# Side-chain swaps in a minibinder against GDSL esterase/lipase At5g45920

The target is GDSL esterase/lipase At5g45920.

Target sequence: MMRRKIFLFGDSITEESFSDGGWGASLADLLRRKADMVLRGYSGYNTRWALKVVERVFPVAEEDGGDSPAAVTVFFGANDACLPERCSGFQHVPLHEYKQNLRSIVSFLKNRWPQTAIILITPPPIDEEARLRYPYIENTTGLPERTNEVAGLYAKACIAVAEECQISVTDLWSKMQQIPNWQTECLWDGLHLSRVGNKVVFEEVAKKLKEEGIGAEDLAVDLPLIEDVDPKDPLKSFDEF

Starting binder sequence: MTKFEQGLEALDLMEEYGLEEFNNADDALLIILDEAKTAEEFVESLADFFEENDGPEPYKEYIEDLREALAR

A model of the two together, with the target as the first chain:
Amino acid sequence: MMRRKIFLFGDSITEESFSDGGWGASLADLLRRKADMVLRGYSGYNTRWALKVVERVFPVAEEDGGDSPAAVTVFFGANDACLPERCSGFQHVPLHEYKQNLRSIVSFLKNRWPQTAIILITPPPIDEEARLRYPYIENTTGLPERTNEVAGLYAKACIAVAEECQISVTDLWSKMQQIPNWQTECLWDGLHLSRVGNKVVFEEVAKKLKEEGIGAEDLAVDLPLIEDVDPKDPLKSFDEF
Amino acid sequence: MTKFEQGLEALDLMEEYGLEEFNNADDALLIILDEAKTAEEFVESLADFFEENDGPEPYKEYIEDLREALAR
Repeated sequence: MMRRKIFLFGDSITEESFSDGGWGASLADLLRRKADMVLRGYSGYNTRWALKVVERVFPVAEEDGGDSPAAVTVFFGANDACLPERCSGFQHVPLHEYKQNLRSIVSFLKNRWPQTAIILITPPPIDEEARLRYPYIENTTGLPERTNEVAGLYAKACIAVAEECQISVTDLWSKMQQIPNWQTECLWDGLHLSRVGNKVVFEEVAKKLKEEGIGAEDLAVDLPLIEDVDPKDPLKSFDEF
Repeated sequence: MTKFEQGLEALDLMEEYGLEEFNNADDALLIILDEAKTAEEFVESLADFFEENDGPEPYKEYIEDLREALAR
């Protein structure tokens, strides 16, 4: 039996998820011996660019050996929500197109893998003051490149798409704001996640995986655990796999 | 009513009227929401956007419904 894969598809927040305390690394630890986390994060990407490359990120079945992944997380919107005519406006995707791009990515994944769980993750909330302190590019406007309110509108659009498509979603924008002082506790530069912010994503995704029947208790190991090896006849334990 | 709540209401109504794609009206909404200081300024600036761009037939009804929703 081959070990199942879980794809983590997203932008910089996903690309950085295997850092120390990262949400992807924490999932890999939780599901060790049971599922492989496959990192597909692309810093700076919006849904328009993600849709353009989705077939290259998830190639046809013969490259996968015929096995479908257990789940795919789809985590975009923070860059789509950069406001037009601001310093990061080249990353902006209009809200109606963001919704349509998410529908298209989900449709692609459903057609490719009809049995695979798809989990959307909304954009996180934004600390606008921090965005002014830590710009990625020259900011001559004096205004943040993205705002918390607009990120929230994109989060609601993401939830609406998930409901329409009958797939799982976690409302990261709302849930992270429940943490006292979330601006400084969860976001180190007003967008990217601290250890605490990563823990929020990890816990929410782990919860959604469990709800989909893909938790640690649901998945089989691919080879014997050490506690299952008979010390009196060790090699016999491997004949049962 | 918070800016977020005003924006959400305006977007929901805009979709009900099928106006979100007209001349990227959803983008115009986002920009105007961020710049406006009051709910009244938000609605009237959005009304100006549609009028200045020869907005499609239902926009006047959309704006009237939005005025009423945000005046509460």

All structures and binding outcomes here are computed predictions, and none has been checked by experiment.

## Round 1: Position 4

Swapping F to V at position 4, in the binder's first helix, is predicted to be damaging. The phenylalanine ring lies against the target's E149, G152, L153, K156 and W173, whereas valine reaches only E149 and W173. Binder I31 picks up target L83 elsewhere, but valine is probably too small to cover this broad helical patch. The starting design remains the incumbent.

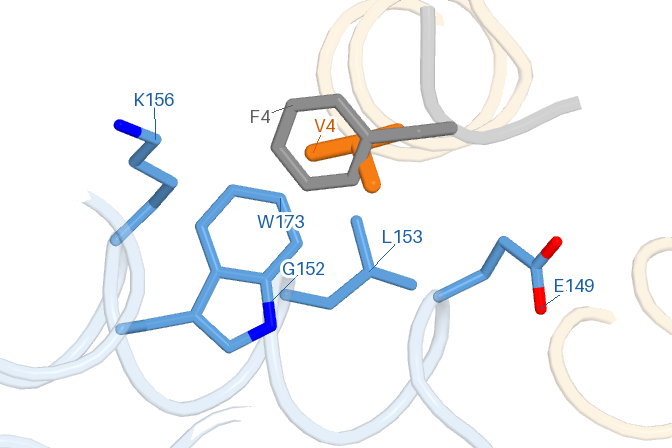
F to V at position 4, with the old side chain in gray, the new one in orange, and target E149, G152, L153, K156 and W173 in blue. Each close-up shows one of several predicted models, with close polar atoms joined by dashes; the text counts only contacts that most of the models share.

## Round 2: Position 24

With N to G at position 24, in a binder loop, computed binding goes up. The asparagine only grazes target H96, and glycine makes no lasting contact. Further away, binder K3 gains a salt bridge to target E149, and binder L33 meets target L153. Glycine allows backbone angles that other residues find costly, so it may let the neighboring helices settle better. G24 is carried forward.

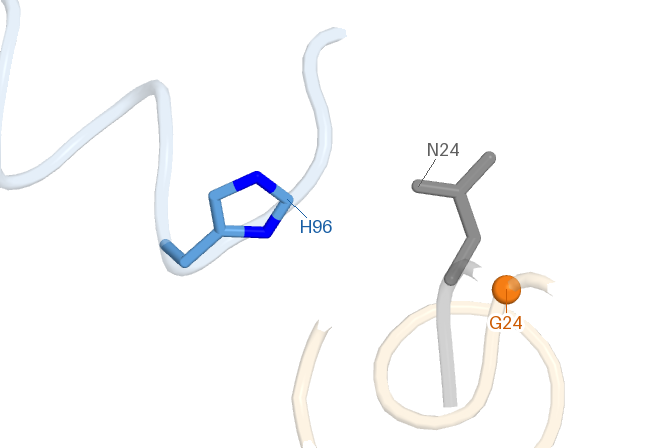
N to G at position 24, shown with target H96.

## Round 3: Position 21

Predicted affinity is lower after E to D at position 21, another binder loop site. Glutamate rests against target H96. The shorter aspartate keeps that contact and adds a hydrogen bond to the histidine, while binder L33 gains contact with target E149. These apparent gains do not explain the decline. The incumbent keeps E21.

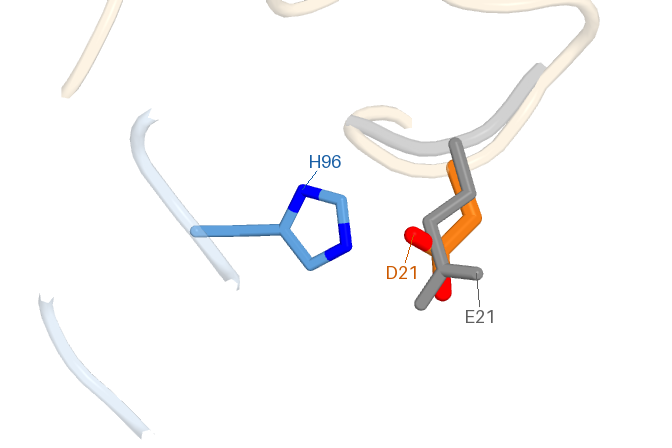
E to D at position 21, shown with target H96.

## Round 4: Positions 8 and 27

This round combines L to Y at position 8 with D to R at position 27, and computed binding goes down sharply. In the incumbent, L8 on the first helix touches target L153 and K156. D27, on the binder's second helix, fits against target P84, H92 and P94 and hydrogen-bonds to H92.

The variant cannot be placed reliably on the target, so its contacts are unknown. A long, positive arginine may not suit the aspartate's niche, but the bulkier tyrosine could also be responsible. Neither swap is kept.

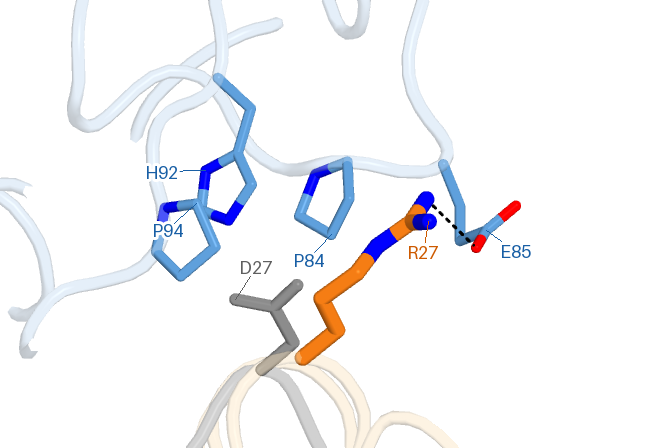
D to R at position 27, shown with target P84, E85, H92 and P94.

## Round 5: Position 4

F to I at position 4 is predicted to be very damaging. Like valine, isoleucine holds on to target E149 and W173 but loses G152, L153 and K156. The salt bridge from binder K3 to target E149 also becomes a simple contact. Hydrophobicity alone seems insufficient here, probably because a branched aliphatic group cannot match the reach of a flat ring. F4 stays.

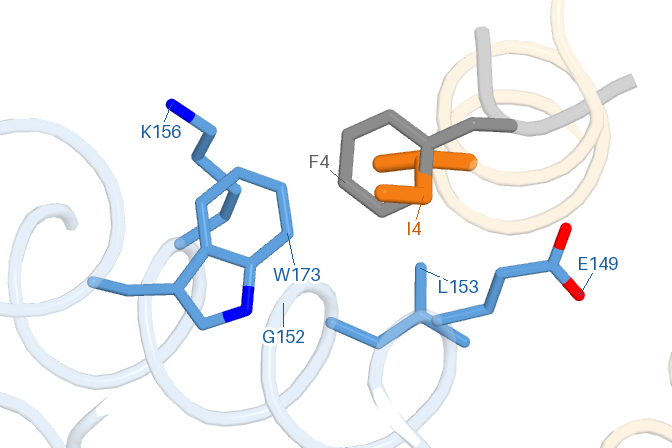
F to I at position 4, shown with target E149, G152, L153, K156 and W173.

## Round 6: Position 7

Changing G to I at position 7, in the first helix, gives much lower predicted affinity. The glycine just brushes target L153, and the isoleucine variant has no dependable bound model. A plausible reading is that having no side chain lets this helix approach the target closely, and that added bulk obstructs it. The incumbent is unchanged.

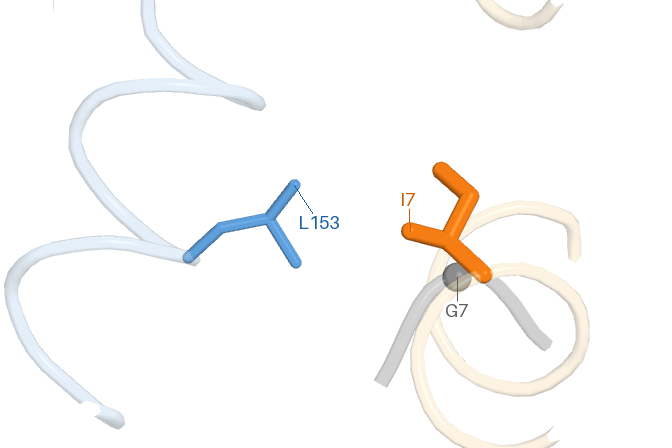
G to I at position 7, shown with target L153.

## Round 7: Position 34

D to V at position 34, in the second helix, is predicted to be advantageous. Aspartate forms a salt bridge with R86 in a target loop, while valine sits against a different target loop residue, T147. Exposed salt bridges often contribute little because water competes for both charges, so a compact nonpolar contact may be worth more here. V34 joins G24 in the incumbent.

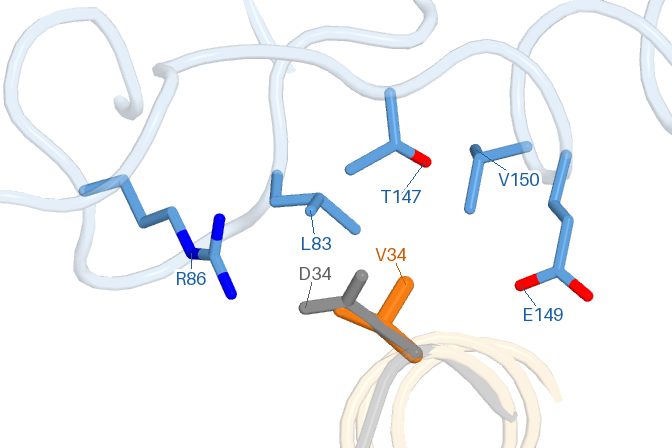
D to V at position 34, shown with target L83, R86, T147, E149 and V150.

## Round 8: Positions 3 and 4

When K to R at position 3 is paired with F to D at position 4, computed binding drops steeply. Arginine still touches target E149 but lacks the lysine's salt bridge. Aspartate retains only E149 from the ring's patch, and binder L8 and L11 both lose target L153.

Replacing a large nonpolar group with an acid beside a glutamate is a likely cause, although the two swaps are not tested separately. Both are discarded.

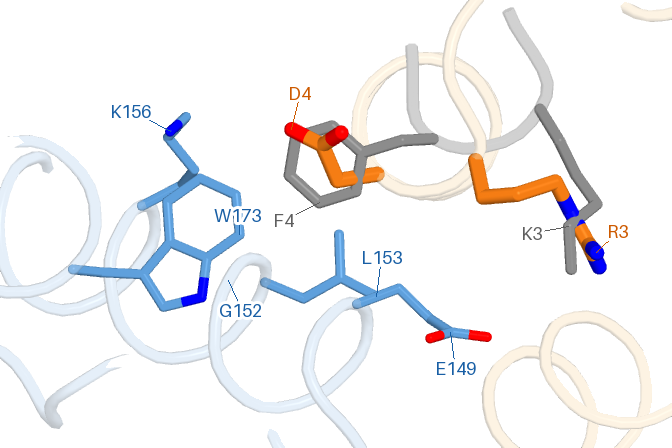
F to D at position 4 and K to R at position 3, shown with target E149, G152, L153, K156 and W173.

## Round 9: Positions 11 and 62

Making L to M at position 11 together with Y to F at position 62 gives higher predicted affinity. Leucine, on the first helix, contacts target L95 and L153, while methionine contacts only L95. Binder D26 and L30 now also nestle against target L95, and binder L8 loses target L153. Position 62, in the binder's fourth helix, has no persistent target contact with either side chain.

Flexible methionine may help the interface close around L95, or removing the tyrosine hydroxyl may help the binder's own fold. Neither swap can be credited alone, and both enter the incumbent.

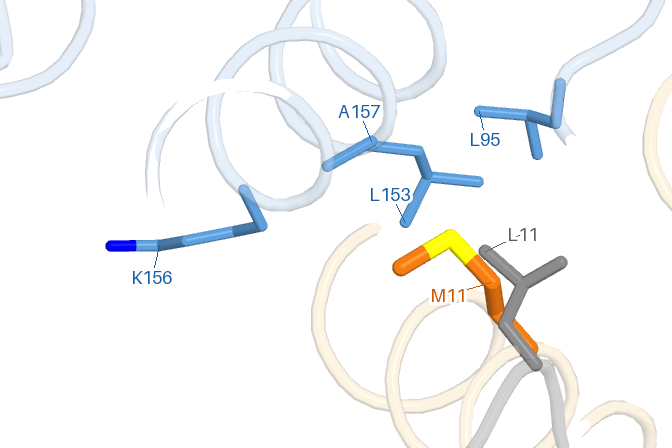
L to M at position 11, shown with target L95, L153, K156 and A157.

## Round 10: Positions 4 and 15

The combination of F to W at position 4 and E to Q at position 15 is predicted to be damaging. Tryptophan covers the same target residues as phenylalanine and adds a hydrogen bond to the backbone of G152. Further along the first helix, glutamine replaces the salt bridge to target K99 with a hydrogen bond. Binder L30 also loses target L95.

The lost charge pair may matter, or the larger ring may shift the binder. The incumbent retains F4 and E15.

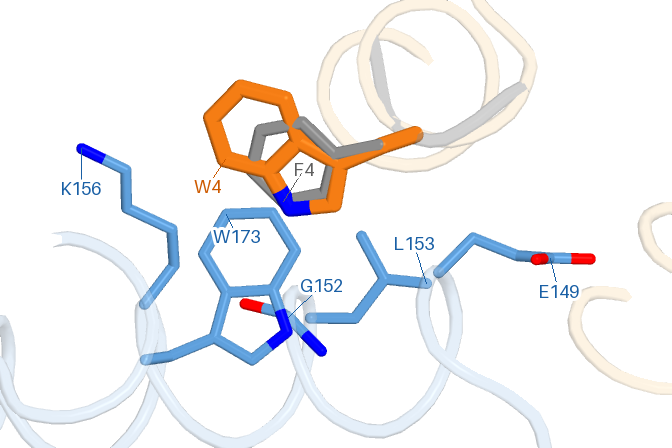
F to W at position 4, shown with target E149, G152, L153, K156 and W173.

## Round 11: Positions 8 and 26

With L to W at position 8 and D to I at position 26, predicted affinity is far lower. Tryptophan extends the leucine's contact with target K156 to L153 and A157. On the second helix, aspartate hydrogen-bonds to the backbone of target L95 and H96 and to the H96 side chain, whereas isoleucine hardly reaches either residue.

Elsewhere, binder F4, E21 and L30 lose target E149, H96 and L95, respectively, while binder I31 gains target L83 and binder E35 pairs with target R86. Losing the aspartate's hydrogen bonds is a reasonable suspect, but tryptophan may contribute too. Neither swap is adopted.

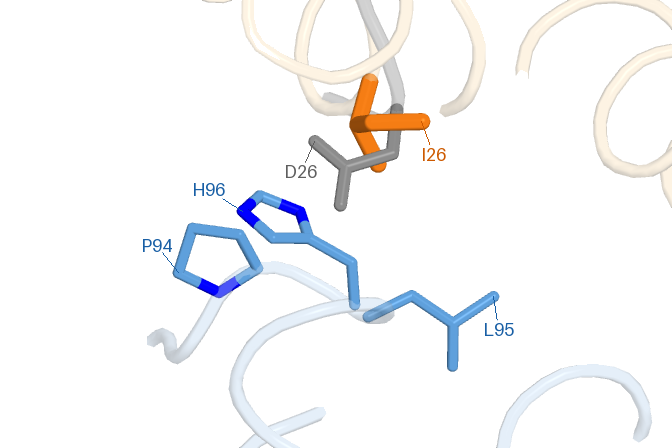
D to I at position 26, shown with target P94, L95 and H96.

## Round 12: Positions 7 and 20

G to L at position 7 plus E to T at position 20 is predicted to be severely damaging. In the incumbent, G7 skims target L153 and the loop residue E20 skims target H96. No trustworthy bound arrangement emerges for the variant. Crowding at position 7 would agree with round 6, though an effect of threonine cannot be excluded. The incumbent stands.

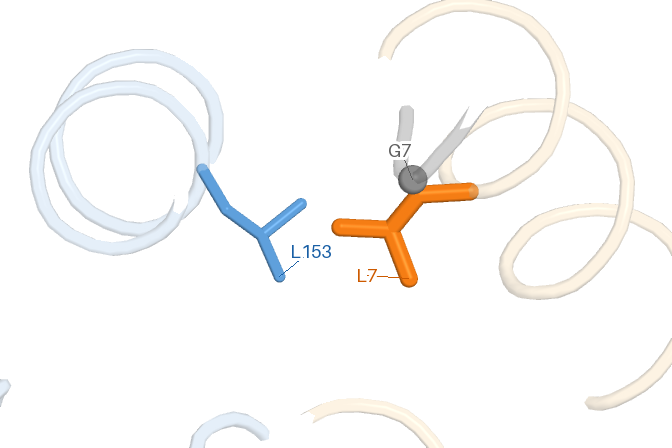
G to L at position 7, shown with target L153.

## Round 13: Position 26

Computed on its own, D to V at position 26 sends binding down a long way. Valine touches target L95 but cannot supply the aspartate's hydrogen bonds. Binder E15 loses its salt bridge to target K99, and binder E21 and L30 lose target H96 and L95.

New contacts from binder L8, I31 and E35 to target L153, L83 and R86, respectively, do not compensate. Much of this rearrangement repeats round 11, suggesting that D26 holds the surrounding interface in register. The aspartate stays.

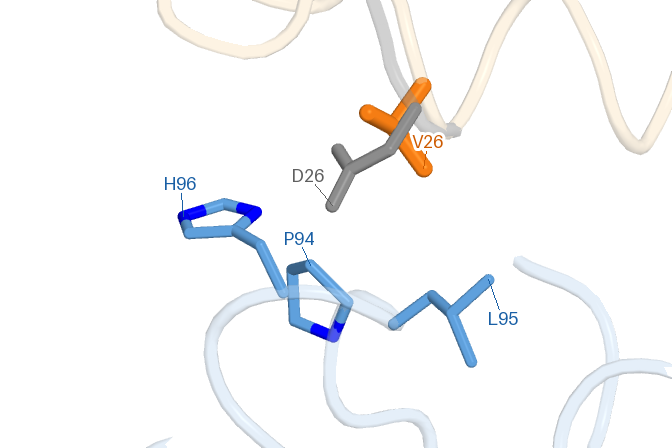
D to V at position 26, shown with target P94, L95 and H96.

## Round 14: Positions 15 and 33

Pairing E to W at position 15 with L to Y at position 33 lowers predicted affinity. Tryptophan lies against target L95 and K99 but gives up the salt bridge. On the second helix, leucine only grazes target E149 and L153, while tyrosine makes fuller contact with both and with V150.

As in round 10, the decline accompanies loss of the charge pair with K99, but neither round isolates that loss. Both swaps are left out.

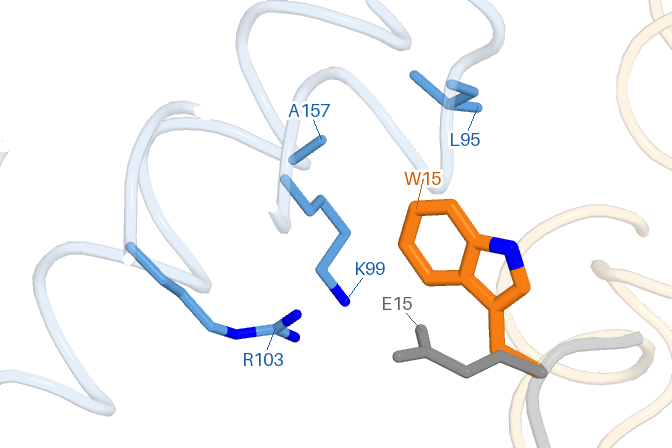
E to W at position 15, shown with target L95, K99, R103 and A157.

## Round 15: Position 30

L to Y at position 30, in the second helix, is predicted to be highly damaging. Leucine tucks among target L95, V150 and Y154. The tyrosine variant's placement is too uncertain to read contacts from, but this hydrophobic site probably has little room for a longer, rigid side chain with a polar tip. L30 is retained.

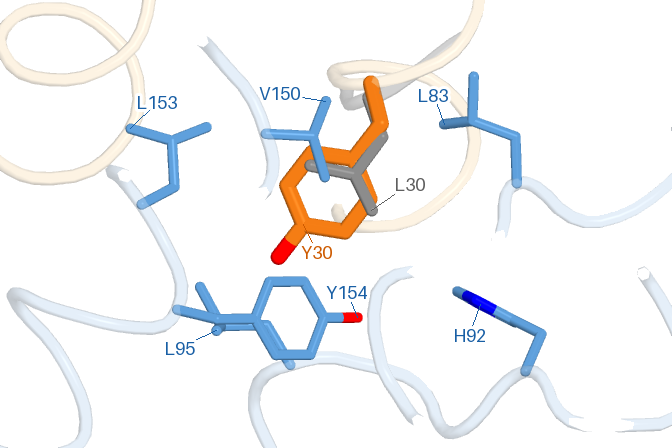
L to Y at position 30, shown with target L83, H92, L95, V150, L153 and Y154.

## The final design

The best design overall is the incumbent from round 9, with far higher predicted affinity than the start and a confidently modelled interface. It carries L to M at position 11, N to G at position 24, D to V at position 34 and Y to F at position 62.

Final binder sequence: MTKFEQGLEAMDLMEEYGLEEFNGADDALLIILVEAKTAEEFVESLADFFEENDGPEPYKEFIEDLREALAR

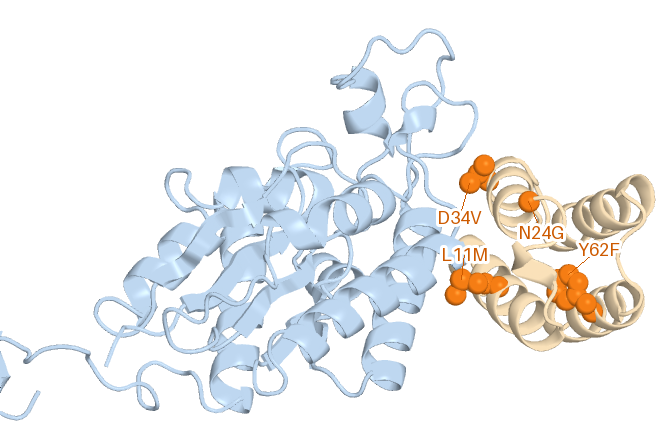
The whole final complex, with the target in pale blue, the binder in pale orange and the side chains that differ from the start as orange spheres.

## What this target wants from a binder

On the binder's first helix, the predictions favor phenylalanine at position 4, spanning target E149, G152, L153, K156 and W173, and glycine at position 7 beside target L153. Methionine at 11 against target L95 and glutamate at 15 opposite target K99 are also favored, though only on the evidence of paired swaps.

On the second helix, they favor aspartate at 26 to hydrogen-bond with target L95 and H96, leucine at 30 among target L95, V150 and Y154, and valine at 34 against target L83 and T147. Aspartate at 27, bonded to target H92, looks worth keeping but is never changed alone. In the preceding loop, glutamate is preferred at 21 and glycine at 24.

The predictions argue against smaller side chains at position 4, bulk at 7, nonpolar residues at 26 and tyrosine at 30. They also caution against judging a swap by added contacts, since several variants gain a hydrogen bond or extra packing while computed binding goes down.